Pairing a Minibinder with the Exposed Strands of a PQQ-Binding-Like Beta-Propeller Repeat Protein

An exposed beta strand offers a binder two things at once: a row of backbone groups free to hydrogen-bond, and side chains that alternate between greasy and polar. The target here, a PQQ-binding-like beta-propeller repeat protein from Paenibacillus sonchi, poses that problem. At the site considered, the stretch from K101 to K110 lies beside hydrophobic residues such as W69, I71, V89 and L91, with charges at E87, E100, K101 and K110. A binder must match the strand's backbone, cover the greasy surface and answer the charges. All the structures and binding outcomes discussed below were computed by a structure prediction model; none was measured.

Target sequence: MFICRGDFFQLICVDSAGKEVWTTAVEGFMSQPPIVDINSNVYTVSYKEARGRGYSYLQSFSKEGKENWRIKLEGVLTLPVLSSDGEIVLLLNNTSGWIEKTQVITVTQK

The starting design was a minibinder of 81 residues, in which an N-terminal strand was followed by helices.

Starting binder sequence: QEIEIEPFEIPSRELWKIKEEVRERVRSMTSRGRKRREAEAVLNKYKNRLRESFKESGLSEKEFEKFLKKLFKVILAQLAQ

In silico complex, binder last:
Amino acid sequence: MFICRGDFFQLICVDSAGKEVWTTAVEGFMSQPPIVDINSNVYTVSYKEARGRGYSYLQSFSKEGKENWRIKLEGVLTLPVLSSDGEIVLLLNNTSGWIEKTQVITVTQK
Amino acid sequence: QEIEIEPFEIPSRELWKIKEEVRERVRSMTSRGRKRREAEAVLNKYKNRLRESFKESGLSEKEFEKFLKKLFKVILAQLAQ
Repeated sequence: MFICRGDFFQLICVDSAGKEVWTTAVEGFMSQPPIVDINSNVYTVSYKEARGRGYSYLQSFSKEGKENWRIKLEGVLTLPVLSSDGEIVLLLNNTSGWIEKTQVITVTQK
Repeated sequence: QEIEIEPFEIPSRELWKIKEEVRERVRSMTSRGRKRREAEAVLNKYKNRLRESFKESGLSEKEFEKFLKKLFKVILAQLAQ
């Protein structure tokens, strides 16, 4: 059994006995619980500000804790969902000014 | 590995209304199947209003239906909380 959790700027994954398998840094503050797919890939959503602008990162890690890829988007990502097709669907909101529009983001791994 | 990102915009006010109406309708329910049917019903209630917004963006009906399926997945994720 493979369980992952966020702790500020870290992703921590443990085995069925509760023993740490690996820990790795994520780019920003983890704002959502990590999600795990059927192949034990782990996905994290995190957020940080730079020069007065907010950025979210969606990062993917292998079951061994190696970063597979990342994407950076301006705004706040929330509600990550894995589809049966391996797509990741999230909401993205603007962090500046009037929030009139929300984006539904689909991330496809090819 | 190549990563493709596909954004679709929705008015934040409409998304909020959909999410709140779903939450209110399923508040007293215990069956996941019933909650799912209610969420689908709410989304269908807003479908024509959302379609009109998509017409202004120039997107096809096929692209709109694809968007609705993704929006439904997000709504269902909210119910799993």

In its modelled complex, the binder's strand paired with the target through backbone hydrogen bonds from E2, E4, E6, F8 and I10 to K110, T108, T106, V104 and T102 respectively. Binder residues I3 and I5 covered W69 and I71, while K70, V74 and A77 of the third helix lay over V89, L91 and V81.

The first variant carried I3T, F8S and A77W. These substitutions were predicted to reduce affinity for the target by a large margin, and the starting design remained the running best. I3 had rested against W69 and Q109 of the target, F8 had bonded to V104 through its backbone, and A77 had touched V81. The variant had no reliably predicted placement, so its new contacts could not be read. One plausible cause was the exchange of greasy I3 for the smaller, polar threonine beside W69, though the three changes were not separated.

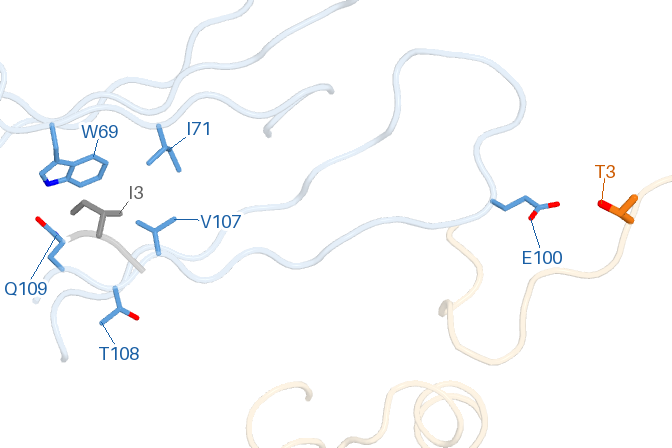
Close-up of I3T laid onto the earlier design's pose, with the old side chain in gray, the new one in orange and target residues W69, I71, E100, V107, T108 and Q109 in blue. In every panel, a dashed line is a polar contact in that particular model; the text counts only contacts that most of the models share.

The next variant combined E6Y, I10T and K73T. Carrying them, the binder was predicted to form an interaction with the target weaker than that of the running best, which was left unchanged. The backbone bond of residue 6 moved from T106 to V104, and E4 lost its bond to T108. At residue 10 the backbone bond to T102 survived, but the side-chain contact with T102 did not. T73 only grazed V81, where K73 had lain against S83. E2 exchanged its backbone bond to K110 for a salt bridge with the same residue. The disturbed strand pairing probably contributed to the loss, whichever substitution caused it.

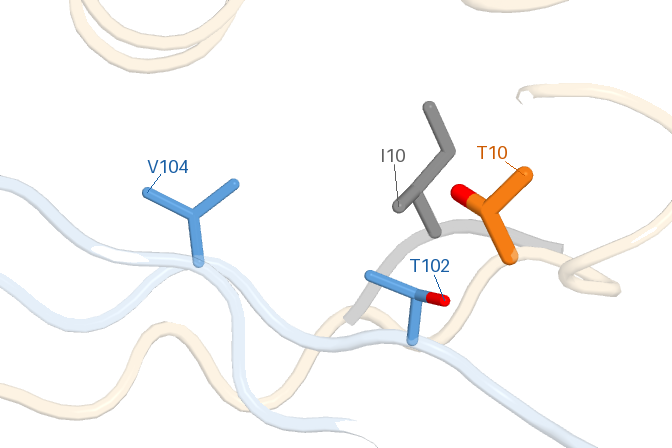
Close-up of I10T, with target residues T102 and V104.

I3L, P7A and I10V were then introduced together. They gave an affinity predicted to be improved, and all three were carried forward. L3 kept the contacts with W69 and Q109 and added I71. A7, like P7 before it, made only slight contact with Q103, V104 and I105. V10 retained the backbone bond to T102 without the side-chain packing there, and the S12 side chain lost its bonds to the backbones of K101 and T102. The wider hydrophobic contact of L3 may have outweighed these losses, but the other two changes could also have helped.

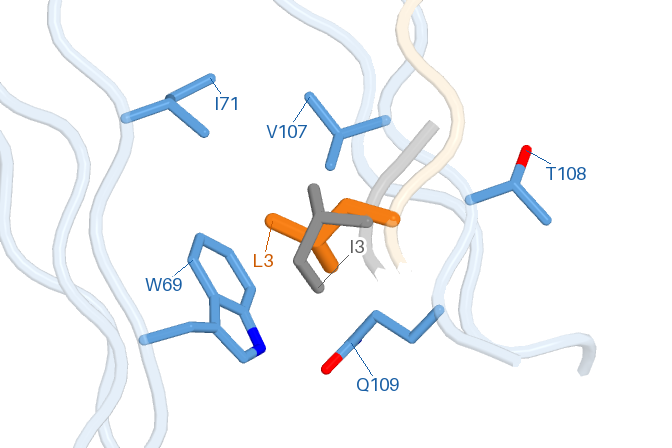
Close-up of I3L, with target residues W69, I71, V107, T108 and Q109.

The following variant bore L3W, F8S and V74L. The substitutions were predicted to reduce affinity for the target severely, so L3, F8 and V74 were retained. In the running best, L3 covered W69, I71 and Q109, and V74 lay against V89 and L91. No trustworthy pose was obtained for the variant. Tryptophan is much bulkier than leucine and may not have fitted at residue 3, but F8S and V74L were equally open to suspicion.

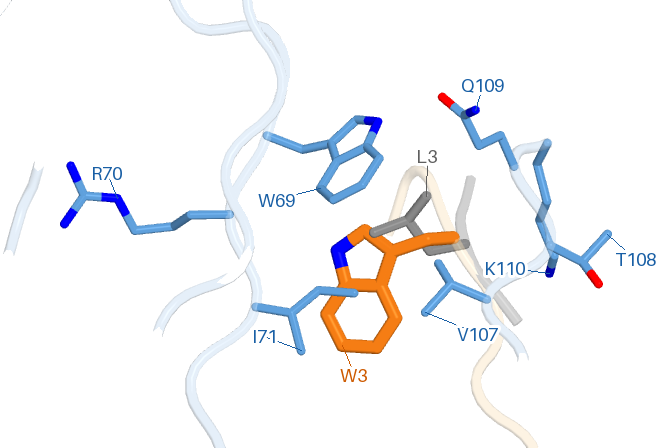
Close-up of L3W, with target residues W69, R70, I71, V107, T108, Q109 and K110.

F8Y and F67V were tested as a pair. Carrying them, the binder was predicted to form an interaction with the target stronger than that of the running best, and both were kept. Y8 preserved the backbone bond to V104 that F8 had made. V67, smaller than F67, retained only a marginal contact with V104. The contacts therefore offered no explanation for the gain.

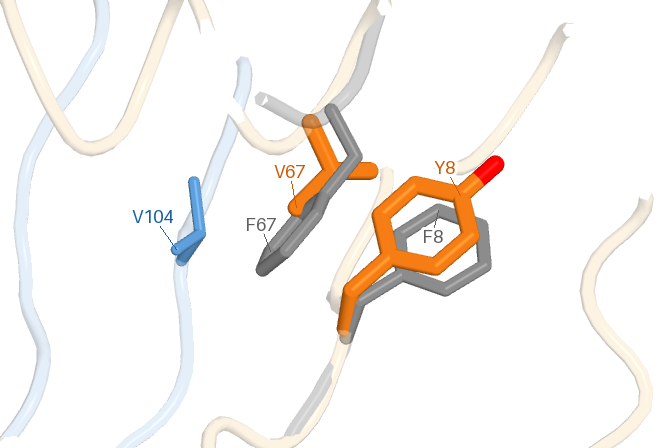
Close-up of F8Y and F67V, with target residue V104.

E6F and K19A came next. Introduced into the binder, they gave an affinity predicted to be greatly compromised, and neither was adopted. F6 kept the backbone bond to T106, and K19 had only grazed L91 before A19 lost even that. Elsewhere, the S12 side chain exchanged its bond to the E100 backbone for one to T102, and K70 gained a salt bridge with E87. Such modest rearrangements did not account for so large a loss. The pairing of the backbone was evidently not sufficient by itself.

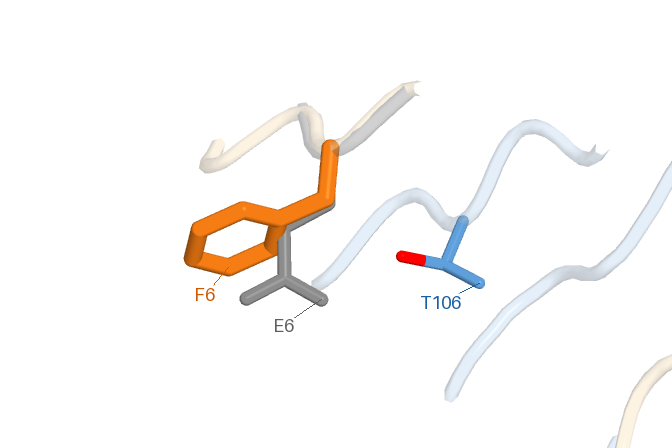
Close-up of E6F, with target residue T106.

Another variant joined I5V, V10W and Q78L. The substitutions were predicted to reduce affinity for the target by a wide margin, and the running best stood. There, I5 had covered I71, V10 had bonded to T102 through its backbone while touching Q103 and V104, and Q78 had rested on T78. The variant's placement was too uncertain to interpret. The large tryptophan may have been hard to accommodate at residue 10, although the combination left this unproven.

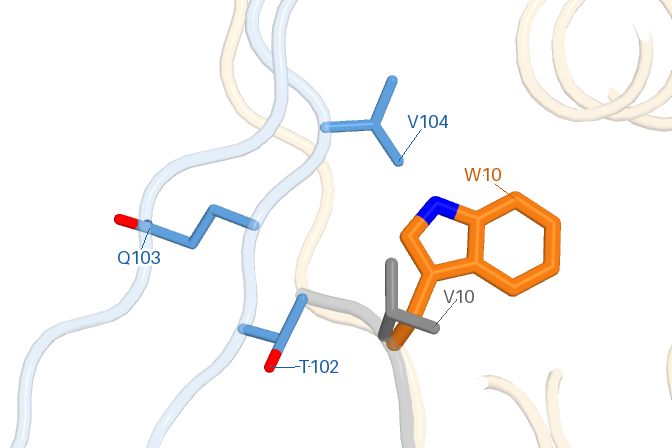
Close-up of V10W, with target residues T102, Q103 and V104.

A7V, E9M and V67S were examined together. Carrying them, the binder was predicted to form an interaction with the target far weaker than that of the running best, and all three were set aside. A7 and V67 had made only slight contacts, the latter with V104, whereas E9 had lain against K101. Without a dependable pose, the contacts could not show which replacement was responsible.

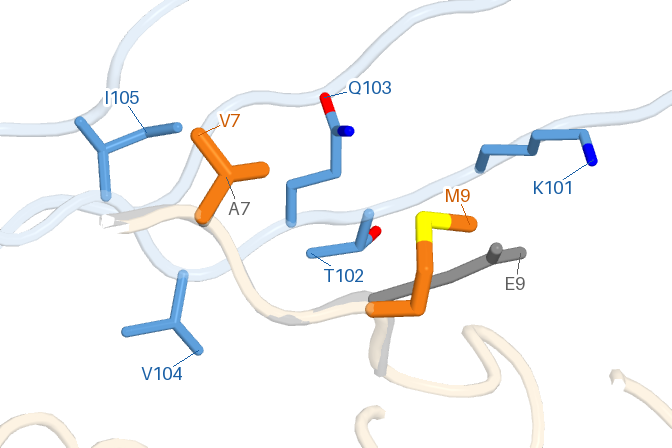
Close-up of E9M and A7V, with target residues K101, T102, Q103, V104 and I105.

The strand was altered again by L3I, I5S and A7R. Introduced into the binder, these gave an affinity predicted to be compromised, and the running best was unchanged. I3 preserved every contact of L3, and R7 gained contacts with Q103 and I105. S5, however, lost I71 and only brushed T106 and V107. The likeliest reason was that a small, polar serine could not replace the greasy contact of I5.

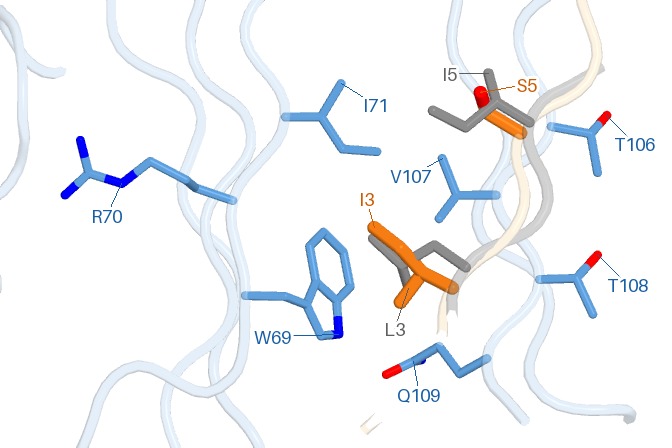
Close-up of L3I and I5S, with target residues W69, R70, I71, T106, V107, T108 and Q109.

Y8H, W16R and K73L formed the next set. They were predicted to enhance affinity for the target, and all three entered the running best. H8 maintained the backbone bond to V104. W16 had made no steady contact with the target, whereas R16 formed a salt bridge with E100. L73 rested on S83 rather than V81. The new pairing of opposite charges at R16 was a reasonable explanation, though not an isolated one.

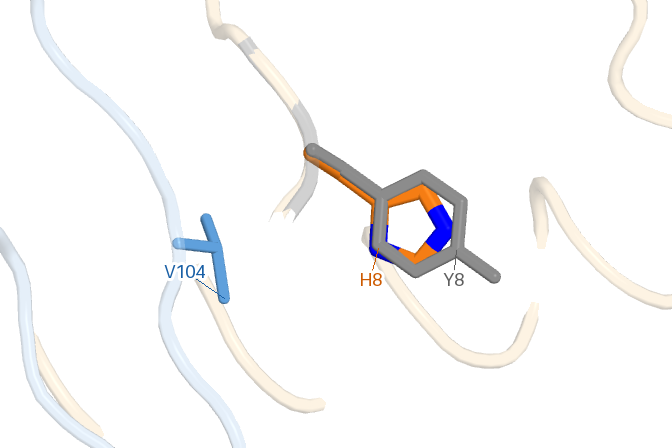
Close-up of Y8H, with target residue V104.

Q1H, E2H and E56S followed. Carrying them, the binder was predicted to form an interaction with the target that about matched that of the running best, and they were not carried forward. H1 touched N68 as well as W69, which Q1 had already contacted. H2 kept the backbone bond to K110 and added side-chain contact with it. Residue 56 lay away from the target in either form. The small additional contacts at this end of the strand seemed to be worth little.

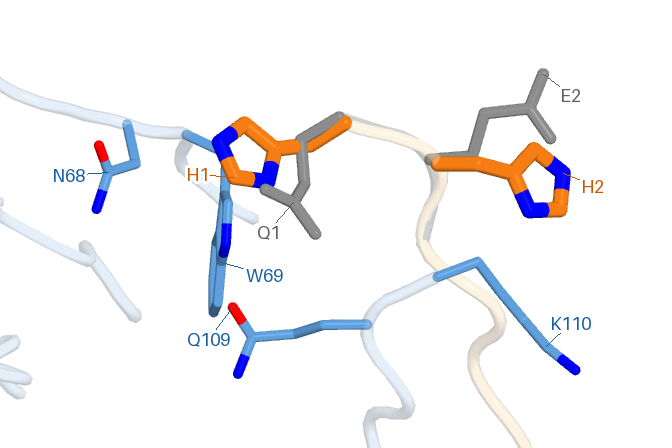
Close-up of Q1H and E2H, with target residues N68, W69, Q109 and K110.

L3I, L15Q and V74M were combined in another variant. Introduced into the binder, they gave an affinity predicted to be severely compromised, and the running best was retained. L3 had covered W69, I71 and Q109, L15 had rested on T102, and V74 had touched V89, L90 and L91. The variant could not be placed with confidence. L15Q replaced a greasy side chain with a polar one, which may have contributed, but no single change could be blamed.

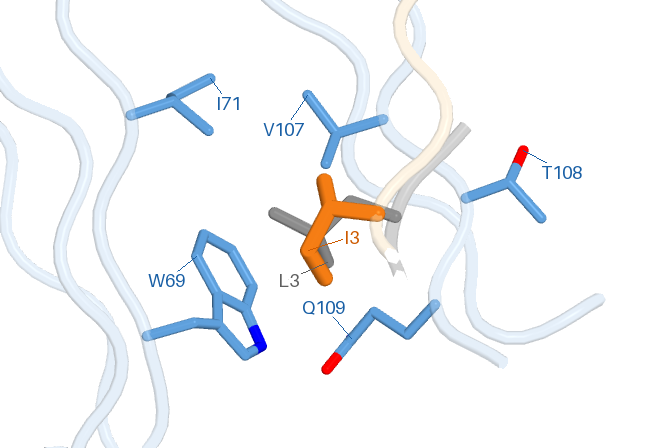
Close-up of L3I, with target residues W69, I71, V107, T108 and Q109.

Q1H was tried again, now alongside E9P and K47R. The substitutions were predicted to be nearly neutral with respect to affinity for the target, and none was adopted. H1 again reached N68 and W69. P9 lost the contact of E9 with K101 and only skimmed T102 and Q103, while residue 47 had no steady target contact before or after. V10 gained contact with T102 as L15 lost it, and the S12 side chain gained a bond to the T102 backbone. These gains and losses may simply have offset one another.

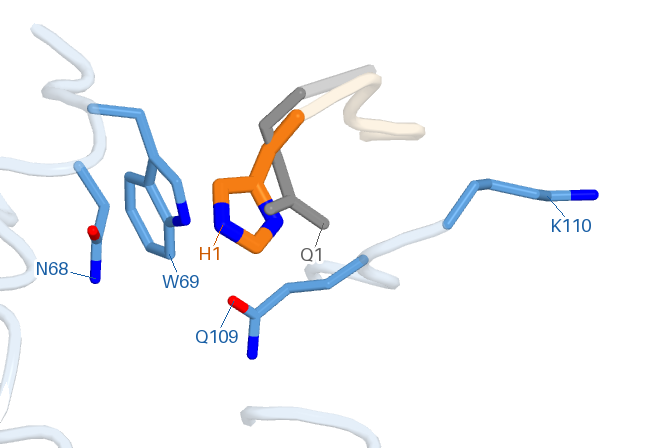
Close-up of Q1H, with target residues N68, W69, Q109 and K110.

The next variant contained E4D, E6A and V10N. Carrying them, the binder was predicted to form an interaction with the target far weaker than that of the running best, which was kept. All three residues retained their backbone bonds, to T108, T106 and T102 respectively. The listed loss was the contact of V10 with V104, where a polar asparagine had replaced a greasy valine. That mismatch may have mattered, but the shorter D4 and uncharged A6 could also have contributed.

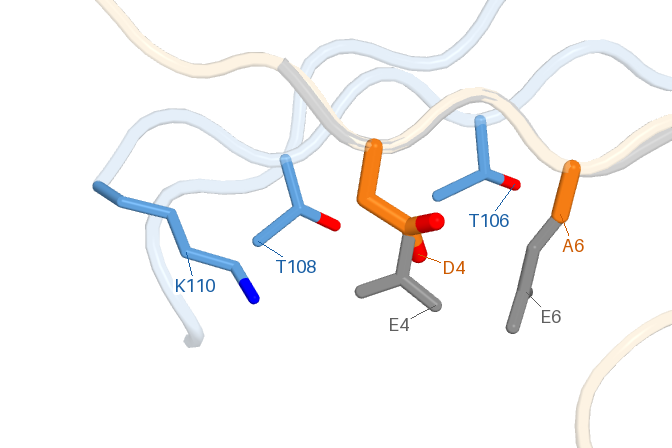
Close-up of E4D and E6A, with target residues T106, T108 and K110.

S12N, L73F and Q78A were then assessed. Introduced into the binder, they gave an affinity predicted to be greatly compromised, and the running best did not change. N12 kept the side-chain bond to the E100 backbone and added one to T102. F73 lost the contact of L73 with S83 and merely brushed V81, while A78 settled against L79. V74 exchanged L90 for L79. With contacts gained as well as lost, the size of the drop remained unexplained.

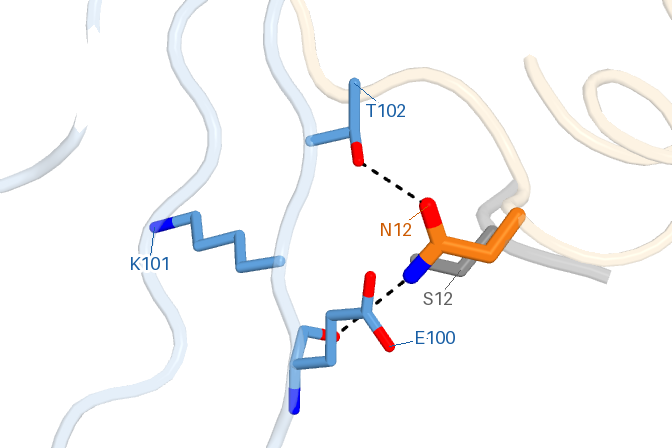
Close-up of S12N, with target residues E100, K101 and T102.

A7R, R16P and K19R made up a further variant. The substitutions were predicted to reduce affinity for the target, and they were rejected. R7 bonded to Q103 and touched I105, and R19 grazed T78 and L91. P16, however, lost the salt bridge of R16 with E100. E9 also lost K101, and the S12 side chain lost its bond to the E100 backbone. The missing charge pair was a likely contributor, since proline cannot supply the positive charge of arginine.

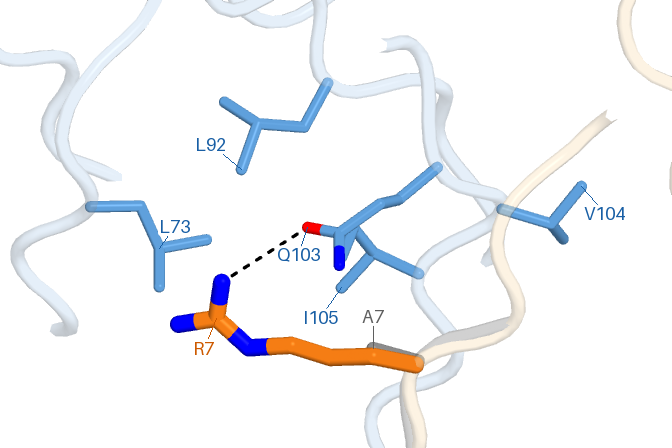
Close-up of A7R, with target residues L73, L92, Q103, V104 and I105.

The overall best design was therefore the one established by Y8H, W16R and K73L, together with the earlier I3L, P7A, I10V and F67V. It was predicted to bind far better than the starting design.

Final binder sequence: QELEIEAHEVPSRELRKIKEEVRERVRSMTSRGRKRREAEAVLNKYKNRLRESFKESGLSEKEFEKVLKKLFLVILAQLAQ

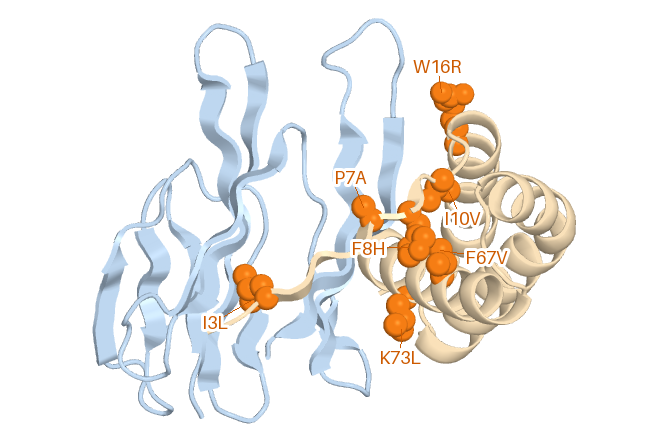
The whole final complex, with the target in pale blue, the binder in pale orange and the side chains that differ from the start as orange spheres.

Taken together, the predictions favored a binder strand that keeps its backbone bonds to T102, V104, T106, T108 and K110 while presenting suitable side chains between them. L3 and I5 carry the greasy contact with W69 and I71. Leucine was favored at residue 3, where threonine, tryptophan and isoleucine appeared only in weaker combinations; residue 5 seemed to need the full bulk of isoleucine, with valine and serine both in losing sets. Valine suited residue 10, where threonine, asparagine and tryptophan accompanied losses. Residue 7 was best kept small, as alanine. Residue 8 accepted tyrosine or histidine, but serine accompanied two severe losses. E6 was best left alone, for reasons the contacts did not reveal.

On the helices, the predictions favored a positive charge at residue 16 to meet E100, leucine at residues 15 and 73, and valine at residue 74 against V89, L90 and L91. K70 was never varied, but its modelled contacts with E87 and T106 argue for keeping it. Residues 1 and 2 tolerated histidine, and residue 9 tolerated proline though not, in another combination, methionine. What to avoid, above all, is polar or oversized replacement along the greasy face of the strand, and the assumption that intact backbone bonds guarantee binding. Because substitutions were made in groups, these preferences remain inferences about positions, not proven individual effects.